User: One lysine stands out on this target, an ArsR family transcriptional regulator from Halococcus: it sits among greasy helix residues, so a binder has to satisfy a charge and cover oil in the same place. Here are the two chains I'm starting from.
Target: MTAFSESVEQQRFDRLMSLSPSAKLVFVVLQNDHPLTTQEIHEETLLPPRTARYALNKLTDADIINKRVNPHEPRSQLYTPQPVAER
Starting binder: MEEEEEETEEEEKEEQKRALEQMKRLEEKVEERARRRGEGPSEVPRRARLIMRLILNMEELEEEEEE

Predicted structure:
Amino acid sequence: MTAFSESVEQQRFDRLMSLSPSAKLVFVVLQNDHPLTTQEIHEETLLPPRTARYALNKLTDADIINKRVNPHEPRSQLYTPQPVAER
Amino acid sequence: MEEEEEETEEEEKEEQKRALEQMKRLEEKVEERARRRGEGPSEVPRRARLIMRLILNMEELEEEEEE
């Protein structure tokens, strides 16, 4: 069934819960509207750019969001959320 | 003059309050958006539960820091 994948999604949820409020906000924004660039996330969250970038790095390092290079703008990255199980 | 830690603490509290307010606004928008789109009730409660869990966690951490 999906017991194995549910455990991974629960681990993501647990890691998300330990992150900063800014990281939590960034993740929620991505759940509602994805994929987004770093600039779009900064605009949607109203976080300072370096705060948003730090939050994105923490989320990526924790394997909670996925980062892709924009092939037309290599300095611009695209982010998508990975599934989490809030239970 | 002032200690960098003291000003950083005030800035962190303000950022946390802004993030919490934005989370609450997003919770309201998720519910309103789902109603407008006619999305099933199961999707609305799931998203709202996640946001609520995050809001409660952020409020819990804020309380510990105010001690």
């Amino acid at each position: 069934m999906t017991a194995f994948s549910e455990s991974v999604e629960q681990q993501r949820f647990d890691r998300l819960m330990s992150l900063s409020p800014s990281a939590k906000l960034v993740f929620v924004v991505l759940q509602n509207d994805h994929p987004l660039t770093t600039q779009e996330i900064h605009e949607e969250t109203l976080l300072p750019p370096r705060t948003a970038r730090y939050a994105l790095n923490k989320l990526t390092d924790a394997d909670i969001i996925n980062k892709r290079v924009n092939p037309h703008e290599p300095r611009s990255q695209l982010y998508t959320p990975q599934p989490v199980a809030e239970r | 003059m002032e200690e960098e830690e003291e000003e950083t603490e005030e800035e962190e509290k303000e950022e946390q309050k802004r993030a919490l307010e934005q989370m609450k606004r997003l919770e309201e928008k998720v519910e309103e958006r789902a109603r407008r789109r006619g999305e099933g009730p199961s999707e609305v409660p799931r998203r709202a539960r996640l946001i609520m869990r995050l809001i409660l966690n952020m409020e819990e951490l804020e309380e510990e820091e105010e001690e």
How does the binder handle that spot, and how far can I trust the comparisons?

Expert: The lysine is the target's K24. Two binder helices cover the area around it. From helix 1, M23 lies on the target's L25 and V28. From helix 2, L54 covers L16 and K24, N57 hydrogen-bonds to K24, and L50 reaches F13, F27 and V84. At the far edge, binder R49 pairs with the target's E86. As for trust, every structure and every binding comparison here is computed, and nothing has been measured.

User: Start in helix 1. What if M23→W is combined with V30→I, near the target's N32, and L61→A, near K24?

Expert: Predicted binding is weaker, so the baseline stays. M23 covers L25 and V28, while V30 and L61 make only slight contact with the target. The variant has no dependable modelled placement, so its new contacts can't be read. Tryptophan may be too bulky for M23's place, but three mutations changed together.

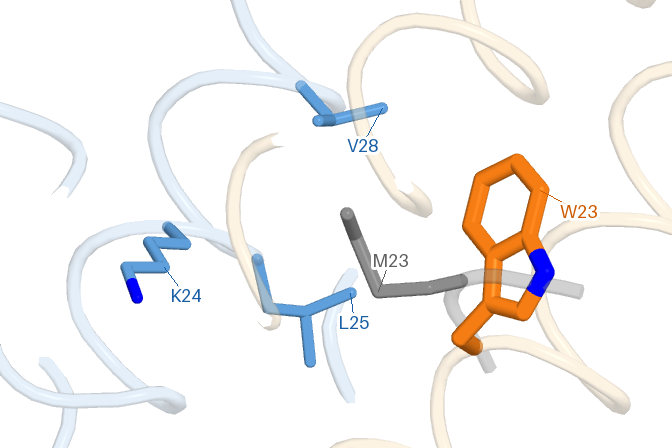
Close-up of M23→W near the target's K24, L25 and V28, with the old side chain gray, the new one orange and the target's residues blue. The close-ups each come from a single predicted structure, whose polar contacts are dashed; the text counts only contacts that most of the models share.

User: Now helix 2 of the same baseline: I51→M with L54→Q?

Expert: This variant also comes out weaker in predicted binding, and the baseline holds. I51 rests on the target's V28, and L54 on L16 and K24. The model gives no trustworthy pose for the replacements. Glutamine's polar end probably suits greasy L16 less well than leucine does, though I51→M could share the blame.

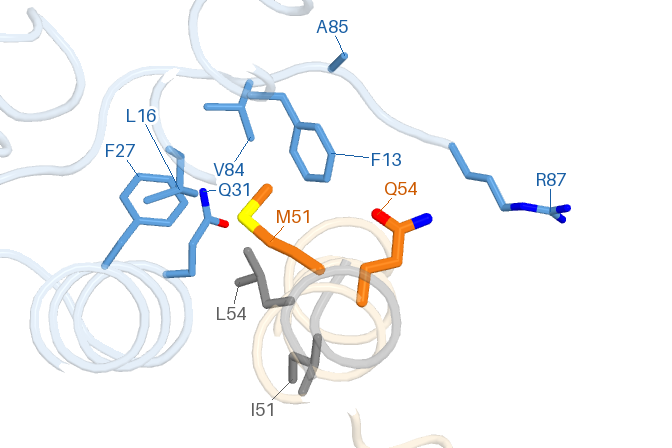
Close-up of L54→Q and I51→M beside the target's F13, L16, F27, Q31 and V84.

User: Would an aromatic do better there? Take L54→Y, plus E15→N in helix 1, where E15 grazes the target's P48 and T51.

Expert: No, predicted binding is weaker again and the baseline is unchanged. L54's contacts with L16 and K24 can't be traced in the variant, whose pose is uncertain. Tyrosine is larger than leucine and carries a hydroxyl, which may fit this spot poorly. E15→N can't be ruled out as a cause.

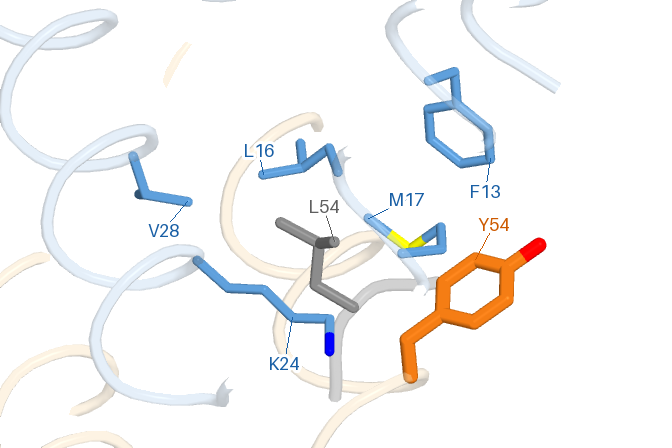
Close-up of L54→Y near the target's F13, L16, M17, K24 and V28.

User: M23 sits close to K24. What about an acid there, M23→D, with L26→F and M58→W?

Expert: Predicted binding is much weaker, so none of this is kept. In the baseline, M23 covers L25 and V28, L26 also touches V28, and M58 in helix 2 lies against P21 and K24. No reliable interface is modelled for the variant. An acid could attract K24, but its charge is a likely poor match for L25 and V28. The two added rings confound the result.

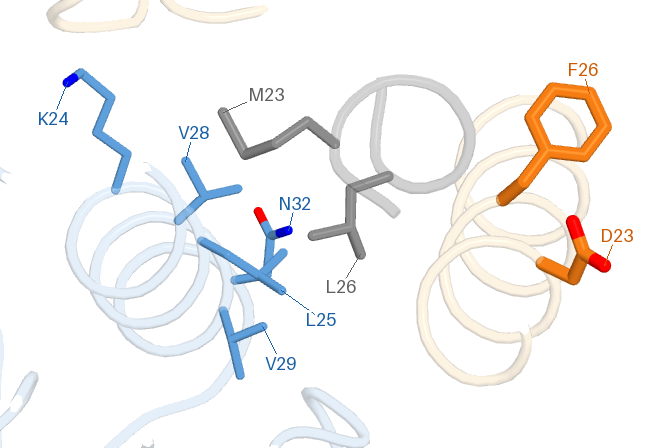
Close-up of L26→F and M23→D, with the variant laid onto the earlier design's pose, near the target's K24, L25, V28, V29 and N32.

User: Then keep both positions greasy: M23→V and L26→M?

Expert: Predicted binding is still weaker, and the baseline remains. Both originals contact the target's V28, and M23 also covers L25. The new pose is too uncertain to compare. Valine is shorter than methionine and may cover less at position 23, but the pair can't be separated.

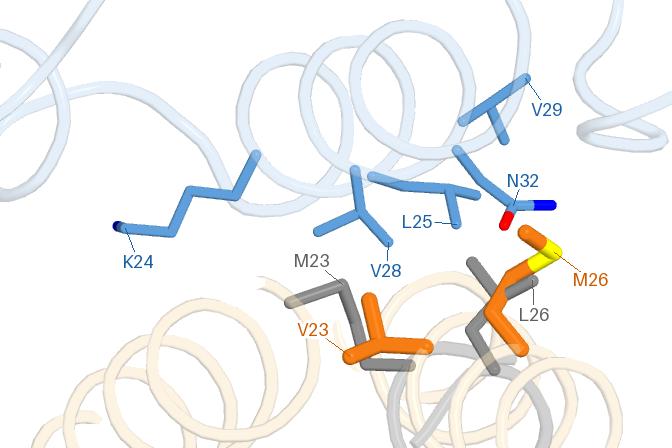
Close-up of L26→M and M23→V near the target's K24, L25, V28, V29 and N32.

User: Over to the E86 edge, in helix 2: R49→Y and L50→F?

Expert: Predicted binding is about the same, which isn't enough to replace the baseline. Y49 loses R49's salt bridge with the target's E86 and only brushes E86 and R87. F50 keeps L50's contacts with F13, F27 and V84 and adds Q31 and E86. The larger ring's extra contact may offset the lost charge pair.

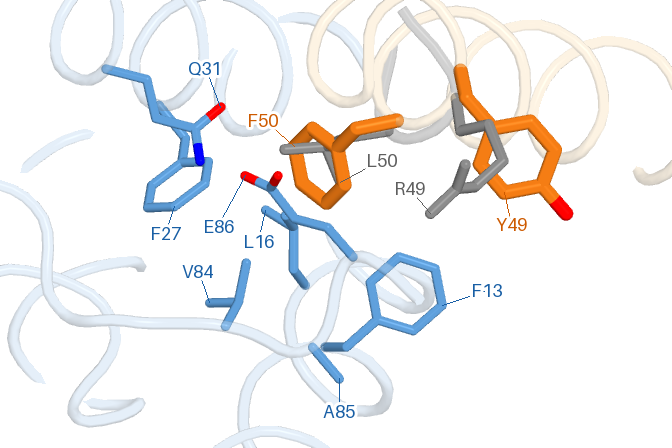
Close-up of L50→F and R49→Y near the target's F13, L16, F27, Q31, V84 and E86.

User: With R49 restored, how about L50→Y and I51→V?

Expert: Here predicted binding is weaker, and the baseline stands. L50 normally fills in against F13, F27 and V84, and I51 against V28. The variant's pose isn't dependable. Tyrosine's hydroxyl may be unwelcome among those greasy residues, and valine is smaller than isoleucine, so either change could matter.

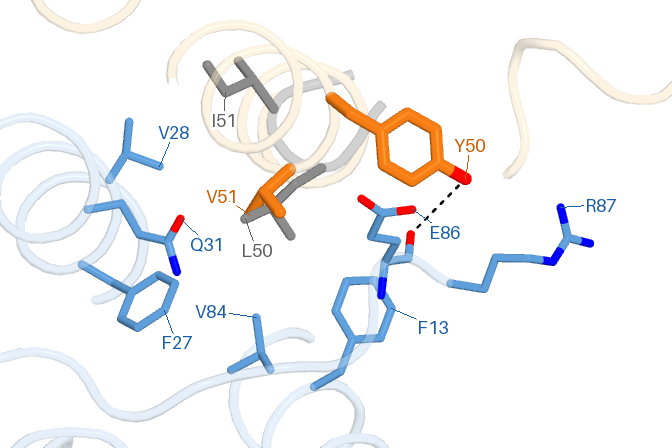
Close-up of L50→Y and I51→V near the target's F13, F27, V28, Q31, V84 and E86.

User: Next, the direct partner of K24: N57→F, with L61→E further along helix 2?

Expert: The expected effect is weaker binding, so N57 and L61 stay. N57 touches the target's M17 and hydrogen-bonds to K24, while L61 barely reaches K24. Phenylalanine can't replace the amide's hydrogen bond, a plausible cost. An acid near K24 doesn't rescue the variant, and no firm pose shows why.

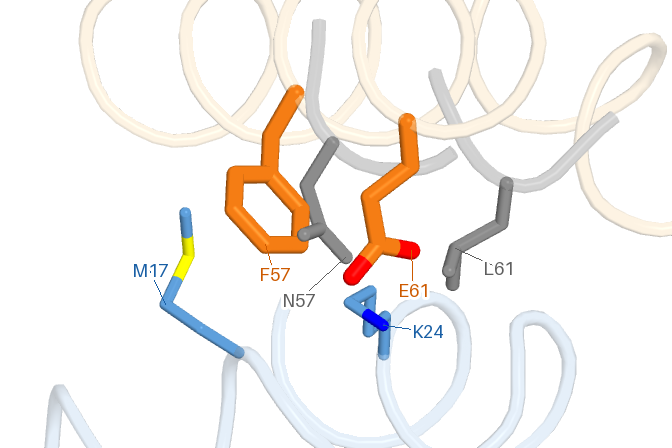
Close-up of N57→F and L61→E near the target's M17 and K24.

User: What about a triple: Q16→W in helix 1, with R53→M and L54→Q in helix 2?

Expert: Predicted binding is weaker, and the baseline carries on. Q16 sits on the target's P21. R53 lies on F13 and hydrogen-bonds to the backbone of E86, and L54 covers L16 and K24. Methionine can't supply arginine's hydrogen bond, which may contribute. With three mutations and no reliable pose, the cause stays open.

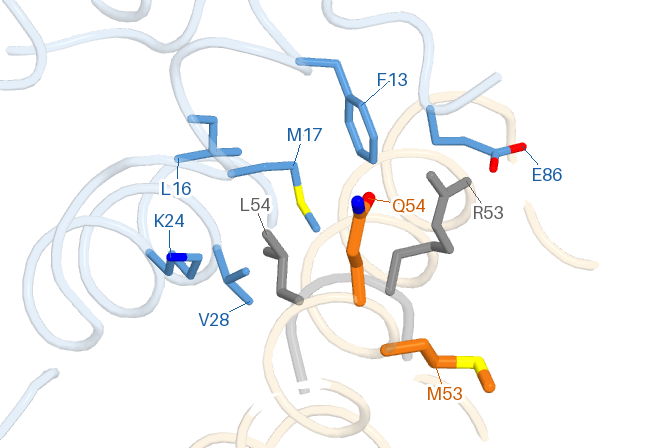
Close-up of L54→Q and R53→M, with the variant laid onto the earlier design's pose, near the target's F13, L16, M17, K24, V28 and E86.

User: And Q22→N in helix 1 with L54→P?

Expert: Weaker predicted binding once more, with no change of baseline. Q22 touches the target's L25, and L54 touches L16 and K24. Proline tends to disrupt a helix, so L54→P is a reasonable suspect. The shorter N22 changes too, and the modelled pose is unclear.

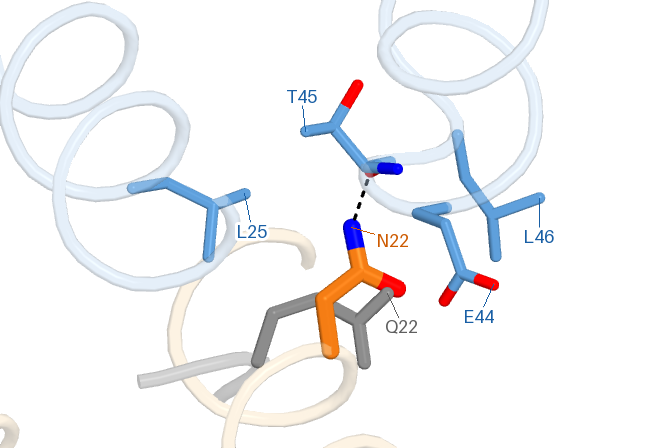
Close-up of Q22→N near the target's L25, E44, T45 and L46.

User: What if R18→H, at a helix 1 position with no steady contact, goes with N57→Q?

Expert: Predicted binding is stronger, so H18 and Q57 join the baseline. H18 hydrogen-bonds to the backbone of the target's T45 and touches L46. Q57 keeps N57's contact with M17 and hydrogen bond to K24, and adds a hydrogen bond to M17's backbone. Glutamine's longer side chain may help it reach both, but the gain belongs to the pair.

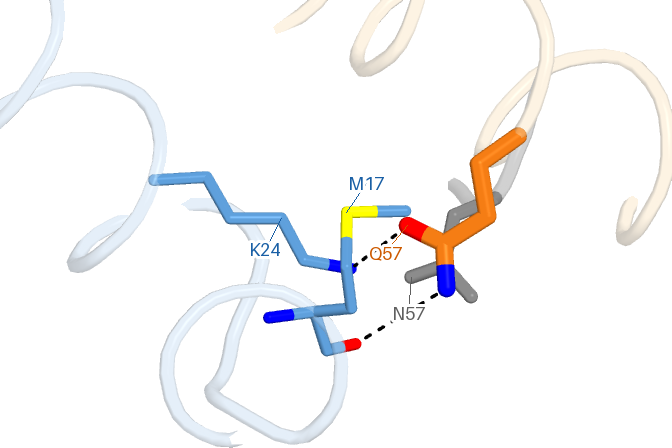
Close-up of N57→Q near the target's M17 and K24.

User: On that new baseline, try Q16→R and R53→K.

Expert: Predicted binding is about the same, so neither is adopted. R16 still rests on the target's P21. K53 gives up R53's contact with F13 and its hydrogen bond to the backbone of R87, and touches E86 instead. The positive charge is retained, which may be why little changes.

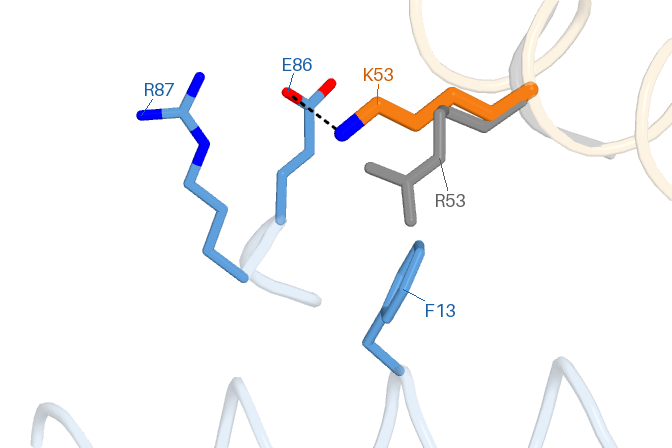
Close-up of R53→K near the target's F13, E86 and R87.

User: Now R47→F in helix 2, where R47 lies on the target's Q31, and E4→M in the N-terminal loop?

Expert: This variant has stronger predicted binding and becomes the baseline. F47 keeps Q31 and adds V28 and N32, while the binder's L26 also gains N32. A broad greasy ring plausibly suits V28 better than a charged arginine. M4 makes no steady contact, so the model shows no clear role for it.

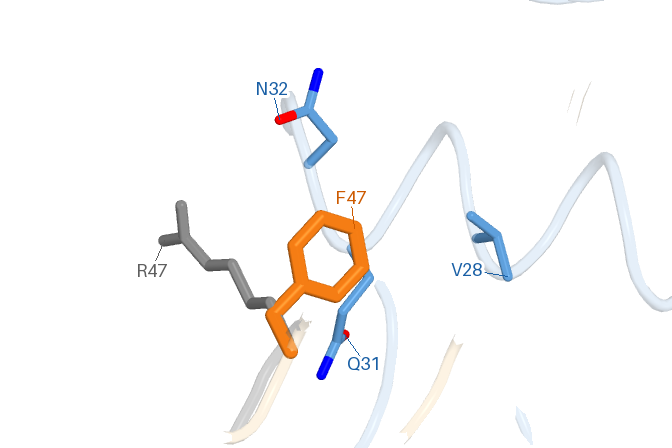
Close-up of R47→F near the target's V28, Q31 and N32.

User: If H18 is useful, what about H18→W, together with R33→Y and R49→N?

Expert: Predicted binding is much weaker, and all three revert. H18 had its hydrogen bond to T45's backbone and its contact with L46, R33 only grazed N32, and R49 paired with E86. Asparagine has no charge to keep that salt bridge, a likely loss. The pose is unresolved, so the mutations can't be ranked.

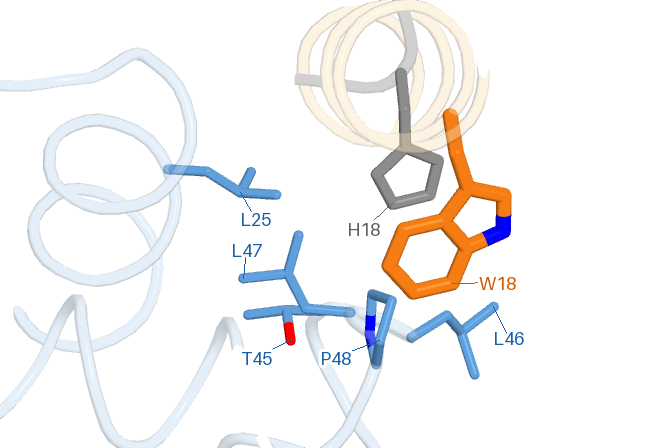
Close-up of H18→W near the target's L25, T45, L46, L47 and P48.

User: Back to position 22: Q22→M, with E60→R in helix 2?

Expert: Stronger predicted binding, and both are carried forward. Q22 touched only the target's L25, whereas M22 covers L25, T45 and L46. Methionine's greasy side chain is a sensible match for the two leucines. R60, like E60, makes no steady contact. The binder's M4 now touches Y54, so the gain can't be pinned on M22 alone.

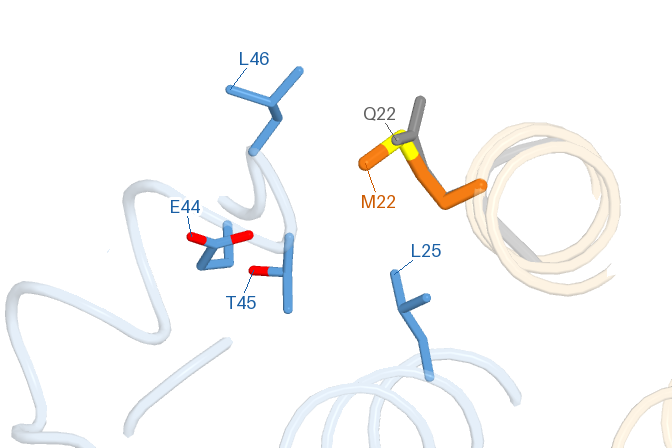
Close-up of Q22→M near the target's L25, E44, T45 and L46.

User: Could more bulk help elsewhere? A19→M in helix 1, with I51→S and Q57→Y in helix 2.

Expert: Predicted binding is much weaker, so the baseline is kept. A19 sits on the target's P21, I51 on V28, and Q57 holds M17 and K24 through contacts and hydrogen bonds. Small, polar serine is probably a poor cover for V28. The other two changes may also hurt, and no confident arrangement emerges to separate them.

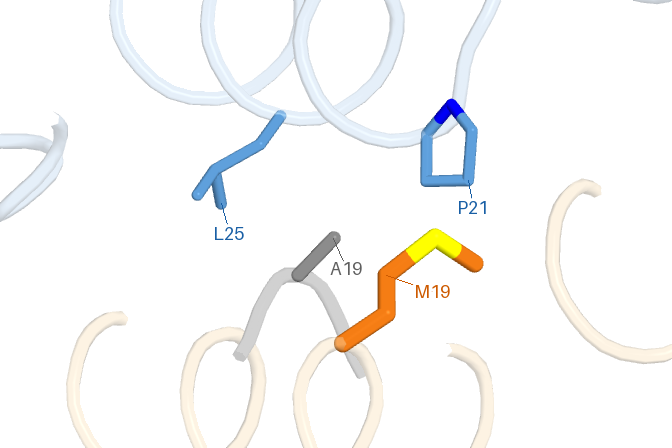
Close-up of A19→M near the target's P21 and L25.

User: Then the N-terminal loop, E3→Q and E5→P, plus M58→L in helix 2?

Expert: Predicted binding is stronger, and the trio enters the baseline. Neither E3 nor E5 had a steady contact. Now Q3's backbone hydrogen-bonds to the target's Y54, and P5 rests on Y54. L58 keeps M58's contacts with P21 and K24. Uncharged P5 may suit the tyrosine ring better than an acid, but the three changes share the credit.

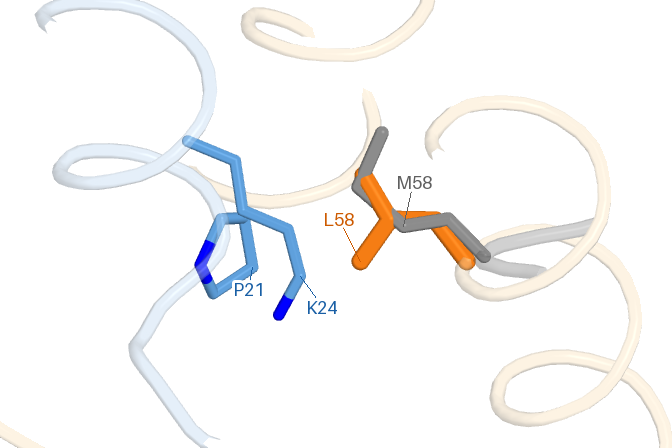
Close-up of M58→L near the target's P21 and K24.

User: Does Q57→Y fare differently on this baseline, paired with R46→L?

Expert: Predicted binding is much weaker, and Q57 and R46 remain. Q57 hydrogen-bonds to K24 and to M17's backbone, while R46 barely meets E86. Tyrosine lacks glutamine's amide and is bulkier, which may cost those bonds. R46→L is a lesser suspect given its faint contact, but it isn't cleared.

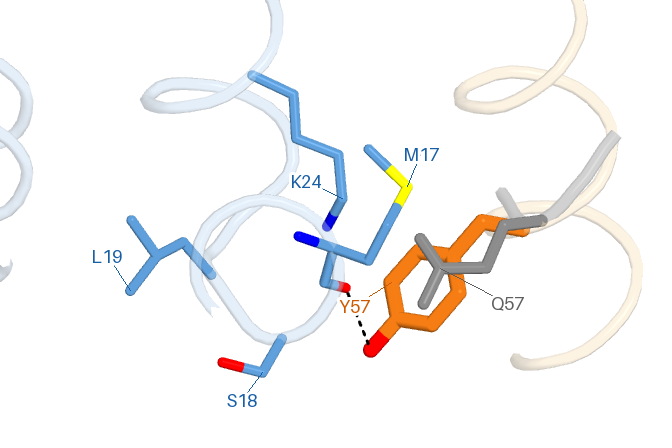
Close-up of Q57→Y near the target's M17, S18, L19 and K24.

User: And an acid beside K24 again, but longer: M23→E, with Q3→K?

Expert: Predicted binding is much weaker, so the baseline is untouched. M23 now lies on the target's K24 and L25, and Q3's backbone bonds to Y54. Glutamate could attract K24, yet its charge probably suits L25 badly. Q3→K changed alongside it, and the pose is too uncertain to apportion the loss.

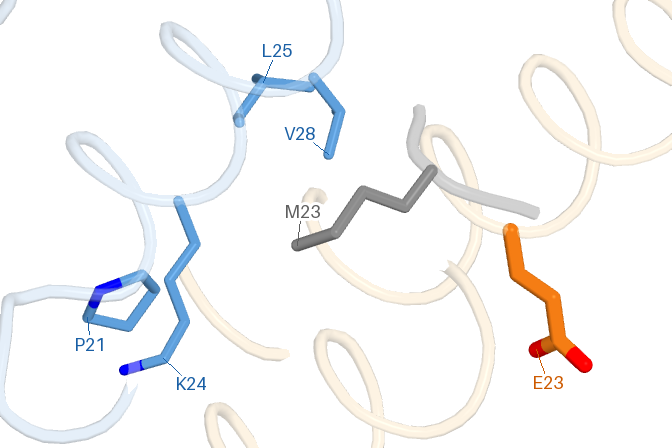
Close-up of M23→E, with the variant laid onto the earlier design's pose, near the target's P21, K24, L25 and V28.

User: Where does that leave the best design?

Expert: It is the current baseline, with Q3, M4, P5, H18, M22, F47, Q57, L58 and R60 in place of the original residues. Its predicted binding is much stronger than the starting design's.
Best design: MEQMPEETEEEEKEEQKHALEMMKRLEEKVEERARRRGEGPSEVPRFARLIMRLILQLERLEEEEEE

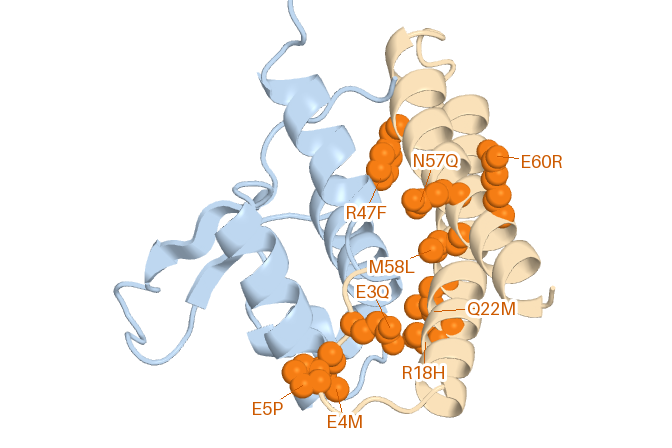
The whole final complex, with the target pale blue, the binder pale orange and the side chains that differ from the start shown as orange spheres.

User: So what does this target want from a binder?

Expert: The predictions favor a greasy core with polar groups at chosen points. In helix 2, keep L54 over the target's L16 and K24: glutamine, tyrosine and proline all appear only in weaker variants, though never alone. I51 on V28 and M23 by K24 and L25 show the same pattern, with the same doubt. At position 50, leucine serves well against F13 and V84; phenylalanine is tolerated alongside R49→Y, while tyrosine appears in a weaker pair.

Around that core, the predictions favor a greasy M22 over L25 and L46, an aromatic F47 by Q31 and N32, and leucine or methionine at 58 against P21 and K24. Position 57 wants an amide, preferably glutamine, for K24 and M17; phenylalanine and tyrosine accompany losses. H18 suits T45 and L46. A positive charge at 53 looks useful near the E86 edge, while R49's salt bridge seems helpful but replaceable. In the loop, contacts with Y54 accompany gains.

Avoid acids at position 23, however tempting K24 looks, and be wary of added bulk at A19. Most of these mutations were tested in company, so treat each as a lead to isolate, not a settled rule.